# Fitting a minibinder to a DUF1492 protein

The surface covered here is a mostly helical stretch of a DUF1492 domain-containing protein, with nonpolar side chains flanked by charged and polar ones. A 72-residue minibinder lies against it. All structures and binding effects described are computed, and none has been measured.

Target sequence, possibly one domain of the protein: MDIRAKNYLQEVRELYLAAEQDEEVAQGYLLLAEKCKLKKYMELLEKARDKADQSAAVYNQRKQIVIEQIKELKYSVFVHVLMGIYVDFKMLKEIAYDEHISYQEVRGMHEPALKCFEEFHSDALDEWERGRH

Starting binder: MMSIKEILRRLLKFAKGRRNRKARRYKRELEDRVGGEDDEEFRVLAQIVLGSIDAERFKKADEFLEILDEMD

The predicted pose of the binder on its target:
């Protein structure tokens, strides 16, 4: 399997999970601030809220870039498979149901779709790899 | 007798390890004892940790349990 495109696209989920965690922590501090009326929890809430907003912005920016990159692919079924896996976080069975094709067909399309993405967006992958090193 | 903090630590450990029967027993013990706490700050923190464990939000549980530990 071509791991460059997979790793690149997987970062959307990693950023989503980080944003989700930061939001959950901010909600915990909100409850403390509301119930306990202590200045320290208002200050912690402000910090946690800022971190959660930043994480959400990073996630949304990367998500939109990836959506546009996936939509540029030549084959619509590859667009739908990659969107389902890497943007919508769907199970392969759910993608198969939505696309009216078999689970095995979706599974068989995953690697070809990644190769198509890698070939079409090789410059973006090269830039991403340079920024990681 | 174990403290509420110690019971929360064990509950978190068992929930992370998917030891559901042990977690369920500690949860019942905690619900009664936490509800009886007079210190509102301690009670709300303990409730956040317990709710986080129940929702399987273990990183959140870890963060707020650390705050509880620092209160003493």
């Amino acid at each position: 399997m071509d791991i460059r495109a997979k790793n690149y696209l997987q970062e959307v989920r990693e950023l989503y999970l980080a944003a989700e965690q930061d939001e959950e922590v901010a909600q915990g501090y909100l409850l403390l601030a509301e119930k306990c009326k202590l200045k320290k929890y208002m200050e912690l809430l402000e910090k946690a809220r800022d971190k959660a907003d930043q994480s959400a912005a990073v996630y949304n920016q990367r998500k939109q870039i990836v959506i546009e990159q996936i939509k540029e692919l030549k084959y619509s079924v590859f667009v739908h498979v990659l969107m389902g896996i890497y943007v919508d976080f769907k199970m392969l069975k759910e993608i198969a149901y939505d696309e009216h094709i078999s689970y095995q067909e979706v599974r068989g399309m995953h690697e070809p779709a990644l190769k198509c993405f890698e070939e079409f967006h090789s410059d973006a992958l090269d830039e991403w790899e340079r920024g990681r090193h | 007798m174990m403290s509420i903090k110690e019971i929360l630590r064990r509950l978190l450990k068992f929930a992370k390890g998917r030891r559901n029967r042990k977690a369920r027993r500690y949860k019942r013990e905690l619900e009664d004892r936490v509800g009886g706490e007079d210190d509102e700050e301690f009670r709300v923190l303990a409730q956040i940790v317990l709710g986080s464990i129940d929702a399987e939000r273990f990183k959140k549980a870890d963060e707020f349990l650390e705050i509880l530990d620092e209160m003493d």

Substitutions always refer to the binder, and target residues are labelled as such. Each variant is built on, and compared with, the best design so far.

## 1. E41L/I48V

What happens when two residues in binder helix 3 change to leucine and valine?

Result: Binding is predicted to diminish, so the starting design stays. E41 formed a salt bridge with target K40 and a hydrogen bond to target Y41, and leucine can make neither. The binder shifts: L41 meets target L31, L32 and K35, while position 48 moves from target L31 and L32 to E24 and V25. Losing a polar anchor may explain the slide, though the smaller V48 could contribute.

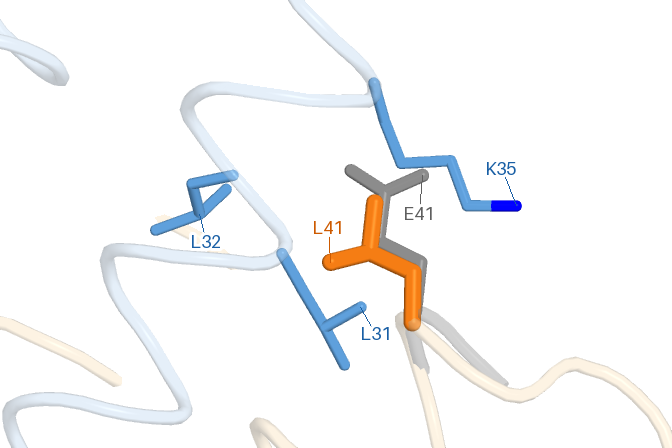
E41L beside target L31, L32 and K35, with the old binder laid onto the new pose, the old side chain gray, the new one orange and target residues blue. These views use one predicted model apiece and draw its polar contacts as dashes; some don't hold up in repeat predictions, and the text doesn't count them.

## 2. L45I/A55R/R57N

How does the binder fare with two substitutions in helix 3 and one in the following loop?

Result: Predicted binding is about the same, and the variant is set aside. R55 takes over R57's salt bridge to target E24, while N57 hydrogen-bonds to that glutamate and touches target Q21. I45 keeps leucine's contact with target L32, although I48 and F64 lose theirs. Gains and losses may cancel.

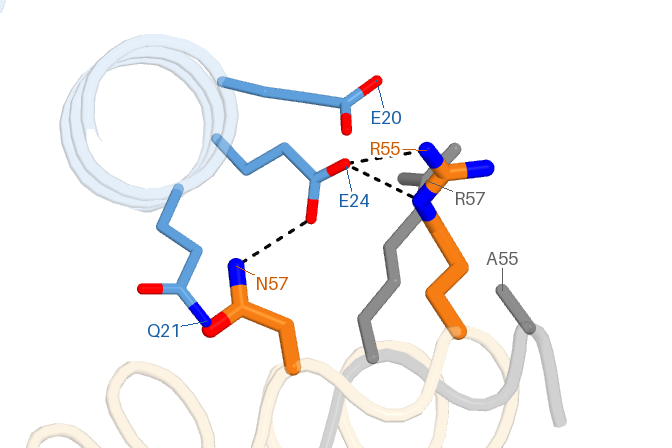
R57N and A55R with target E20, Q21 and E24.

## 3. E41V/V44P

What do valine and proline do in helix 3?

Result: The pair is predicted to diminish binding sharply and is dropped. No reliable binding mode emerges, so explanations rest on the old contacts. Valine cannot supply E41's polar bonds, and proline may distort the helix where V44 rested against target L32, K35 and C36.

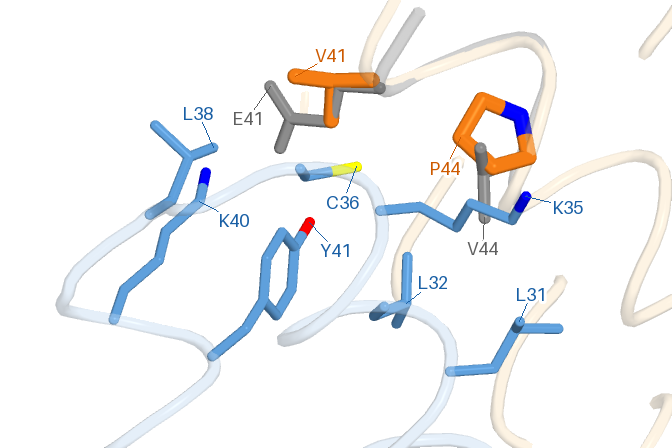
E41V and V44P laid onto the earlier pose, with target L32, K35, C36, K40 and Y41.

## 4. R57H/F64I

What follows from histidine in the loop and isoleucine in helix 4?

Result: Predicted binding diminishes greatly, and neither substitution is kept. The binder's placement becomes uncertain. F64 spanned target V25, G28, Y29 and L32, and isoleucine may fill the space over that glycine less well than a flat ring. Histidine, mostly uncharged, probably also gives up the salt bridge to target E24.

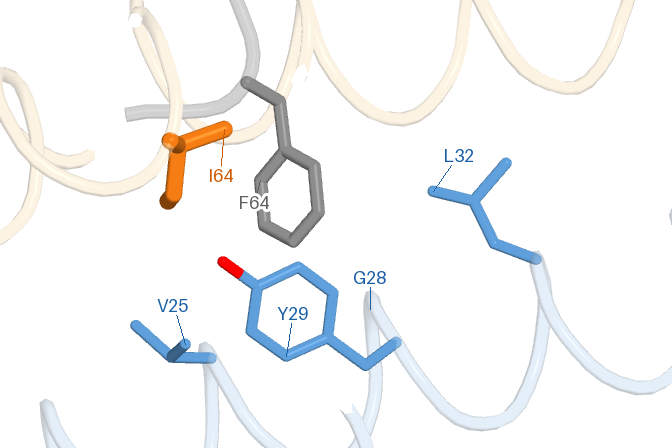
F64I with target V25, G28, Y29 and L32.

## 5. E41D/K59Y/F64W

How does a shorter acid in helix 3 combine with two aromatic substitutions in helix 4?

Result: This variant is predicted to diminish binding severely and is discarded. With no dependable complex to inspect, the cause is open. Aspartate may fall short of target K40 and Y41, tryptophan may overfill F64's place, and tyrosine replaces a lysine that touched target Q21.

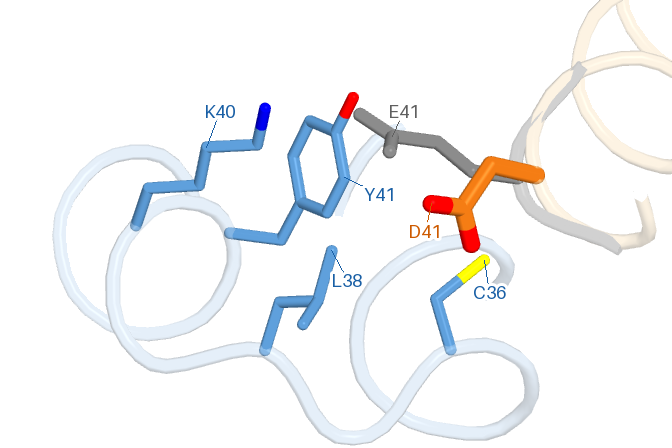
E41D laid onto the earlier pose, with target C36, L38, K40 and Y41.

## 6. E41M/K59L

What if two charged residues become nonpolar?

Result: Binding is expected to diminish steeply, leaving the starting design in place. The binder finds no convincing position. Methionine has roughly glutamate's reach but no charge for target K40, which suggests length alone is insufficient, although K59L may share the blame.

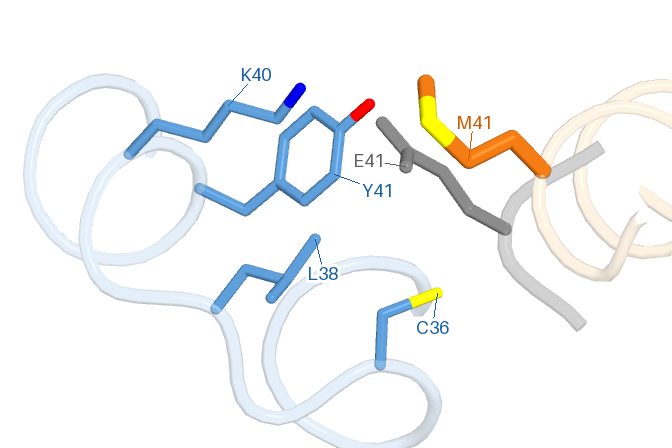
E41M laid onto the earlier pose, with target C36, L38, K40 and Y41.

## 7. R57N/E63I

What comes of asparagine in the loop with isoleucine in helix 4?

Result: The pair is predicted to boost binding and becomes the best design so far. N57 trades arginine's salt bridge with target E24 for a hydrogen bond to target Q21. I63 loses glutamate's hydrogen bond to target Y29 but stays against target V25. A nonpolar neighbor plausibly suits that valine better than a charge, though neither substitution is tested alone.

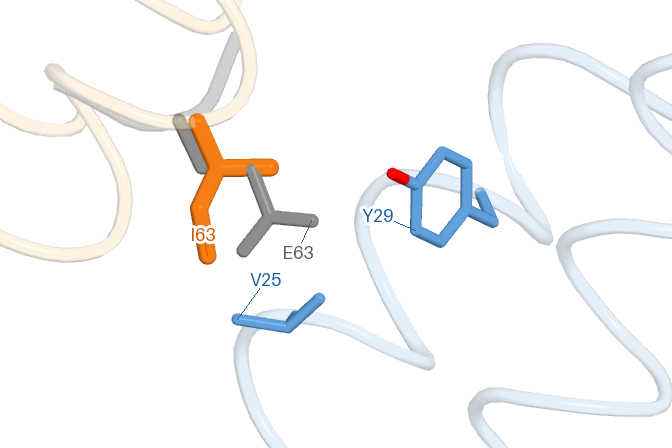
E63I with target V25 and Y29.

## 8. E37V/L45T/K60R

How does the new design respond to substitutions in a loop, helix 3 and helix 4?

Result: Together they are predicted to diminish binding strongly, and all are rejected. T45 only grazes target L32, where leucine made solid contact. R60 keeps lysine's hydrogen bond to the backbone of target E24 and reaches target V25, but loses the salt bridge. N57 also lets go of target Q21, and F64 of target V25. Position 37 stays off the interface, so thinner nonpolar packing is a plausible cause.

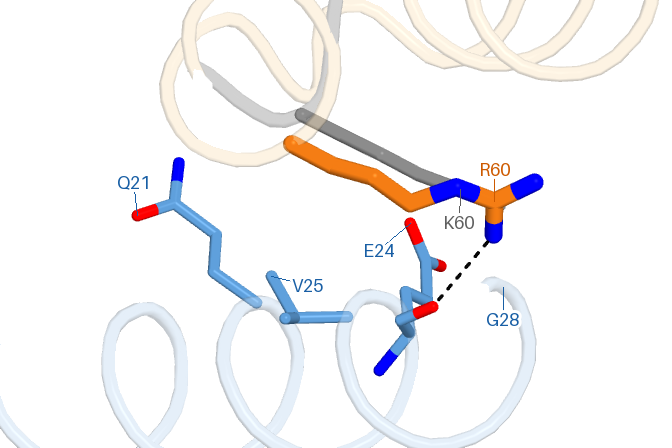
K60R with target Q21, E24, V25 and G28.

## 9. E41A/I63L

What is the effect of alanine in helix 3 and leucine in helix 4?

Result: Modelled binding diminishes drastically, so the variant is dropped. It has no trustworthy docking arrangement. Alanine cannot reproduce E41's bonds to target K40 and Y41, which seems a larger disturbance than reshaping the side chain beside target V25.

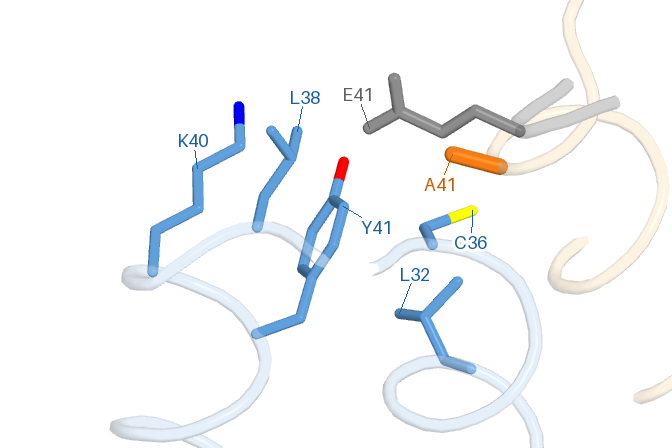
E41A with target L32, C36, L38, K40 and Y41.

## 10. E40L/K60P

How do leucine in helix 3 and proline in helix 4 fare?

Result: They are predicted to diminish binding heavily and are not kept. The complex cannot be placed with confidence. E40 touched target K35, and K60 bonded to target E24. Proline, which lacks the backbone hydrogen a helix uses, may also disrupt helix 4.

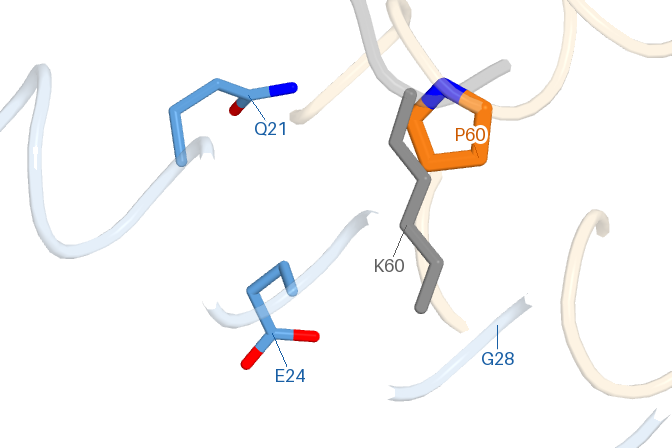
K60P laid onto the earlier pose, with target Q21, E24 and G28.

## 11. V44L/A55R/K60M

What happens with two longer side chains in helix 3 and methionine in helix 4?

Result: These substitutions are predicted to boost binding, and all are carried forward. M60 gives up lysine's bonds to target E24 but lies against both E24 and V25. R55 now supplies the salt bridge, and N57 moves its hydrogen bond from target Q21 to E24. L44 keeps target L32 and K35 while releasing L31. Dividing charge pairing and nonpolar packing between separate residues may be what helps, but the credit cannot be split.

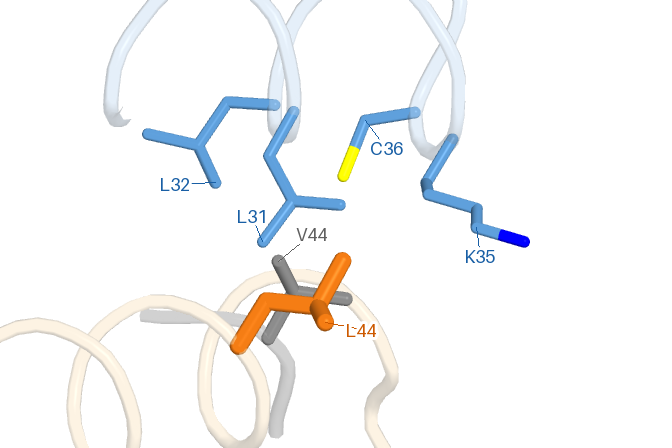
V44L with target L31, L32, K35 and C36.

## 12. E40Q/L45I

What do two conservative substitutions in helix 3 do?

Result: Predicted binding holds steady, so the best design so far is retained. Q40 only brushes target K35, as glutamate did. I45 meets target L32 just as leucine did, suggesting that either isomer serves.

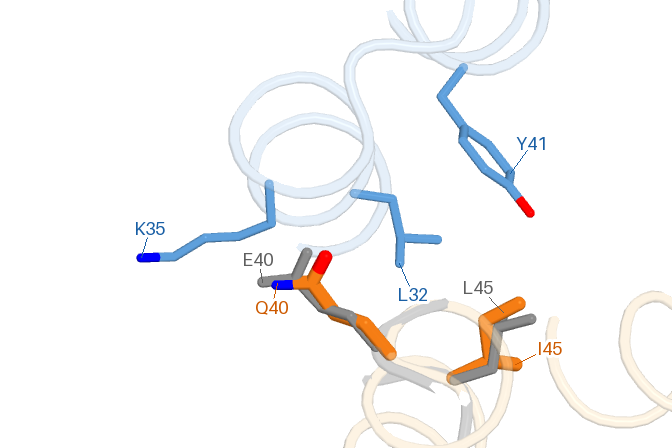
L45I and E40Q with target L32, K35 and Y41.

## 13. A15V/L44V/R55A

What if positions 44 and 55 revert while helix 1 gains a valine?

Result: This is predicted to diminish binding and is not adopted. A55 loses the salt bridge to target E24, while V44 regains target L31. The result supports keeping L44 and R55 together, although V15, away from the interface, could affect the binder's fold.

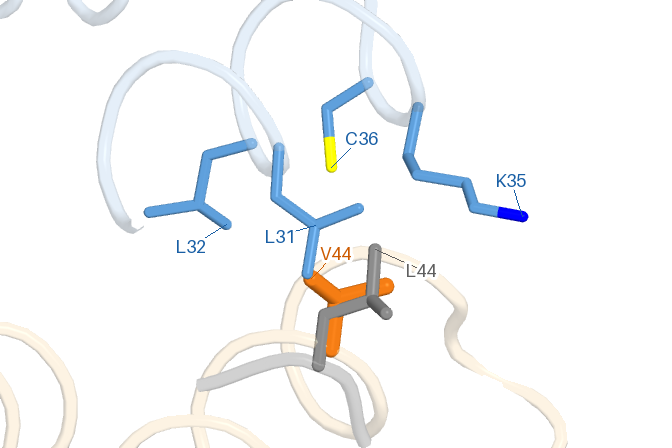
L44V with target L31, L32, K35 and C36.

## 14. E37V/E40Q

What follows from removing two acids around the start of helix 3?

Result: Binding is expected to stay level, and the variant is set aside. Q40 rests against target K35, while V37 has no lasting target contact. This makes E37V a less likely cause of the loss in variant 8.

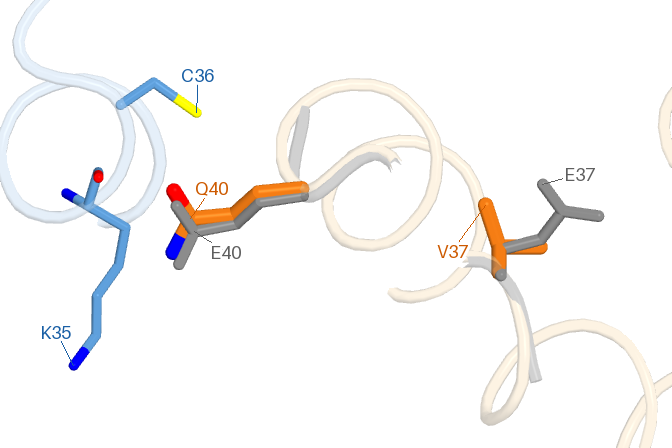
E40Q and E37V with target K35 and C36.

## 15. G17A/E40Q

How does glutamine at position 40 pair with alanine in helix 1?

Result: Computed binding is essentially unchanged, so neither is kept. Position 17 remains off the interface. Q40 again meets target K35, and the charge at position 40 appears dispensable.

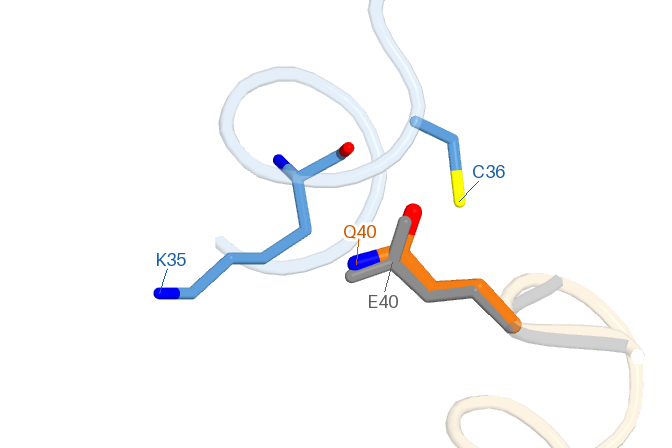
E40Q with target K35 and C36.

## 16. E41Q/L45F

What do an amide and an aromatic ring do in helix 3?

Result: The combination is predicted to diminish binding dramatically and is rejected. No credible bound arrangement is found. Glutamine can hydrogen-bond but cannot form a salt bridge with target K40, and phenylalanine may crowd target L32.

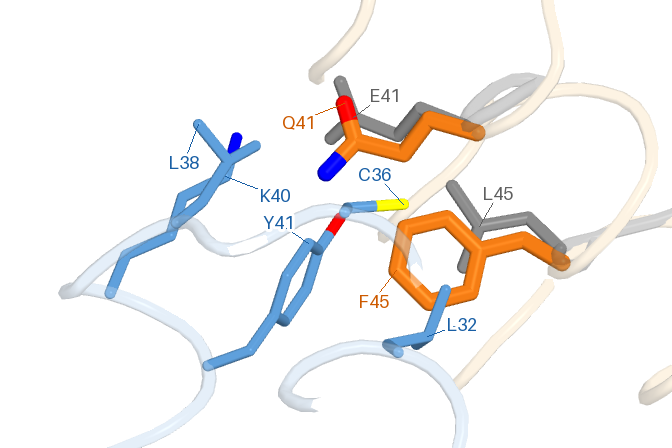
E41Q and L45F laid onto the earlier pose, with target L32, C36, L38, K40 and Y41.

## The final design

Variant 11 is the best overall. It carries V44L/A55R/R57N/K60M/E63I, has a confidently modelled interface and is predicted to bind better than the starting design.

Final binder: MMSIKEILRRLLKFAKGRRNRKARRYKRELEDRVGGEDDEEFRLLAQIVLGSIDRENFKMADIFLEILDEMD

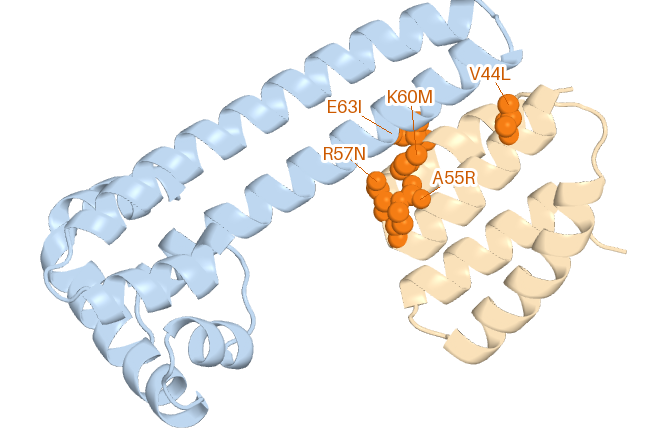
The whole final complex, with the target pale blue, the binder pale orange and side chains that differ from the start as orange spheres.

## What this target wants

At one end of the interface, the predictions favor glutamate at binder position 41, bonding to target K40 and Y41. Every variant replacing it fares worse, though each also carries other substitutions.

In the middle they favor nonpolar side chains: L44, leucine or isoleucine at 45, and I48 around target L32; M60 and I63 against target V25; F64 over target G28; and I67, never varied, on target Y29. At the other end they favor R55 and N57, offering a positive charge and a hydrogen bond to target E24.

Positions 37 and 40 appear more tolerant. The predictions argue against replacing E41, putting proline in the binding helices, or making the side chains at 45 and 64 smaller or bulkier, with the caution that all these changes were tested in combination.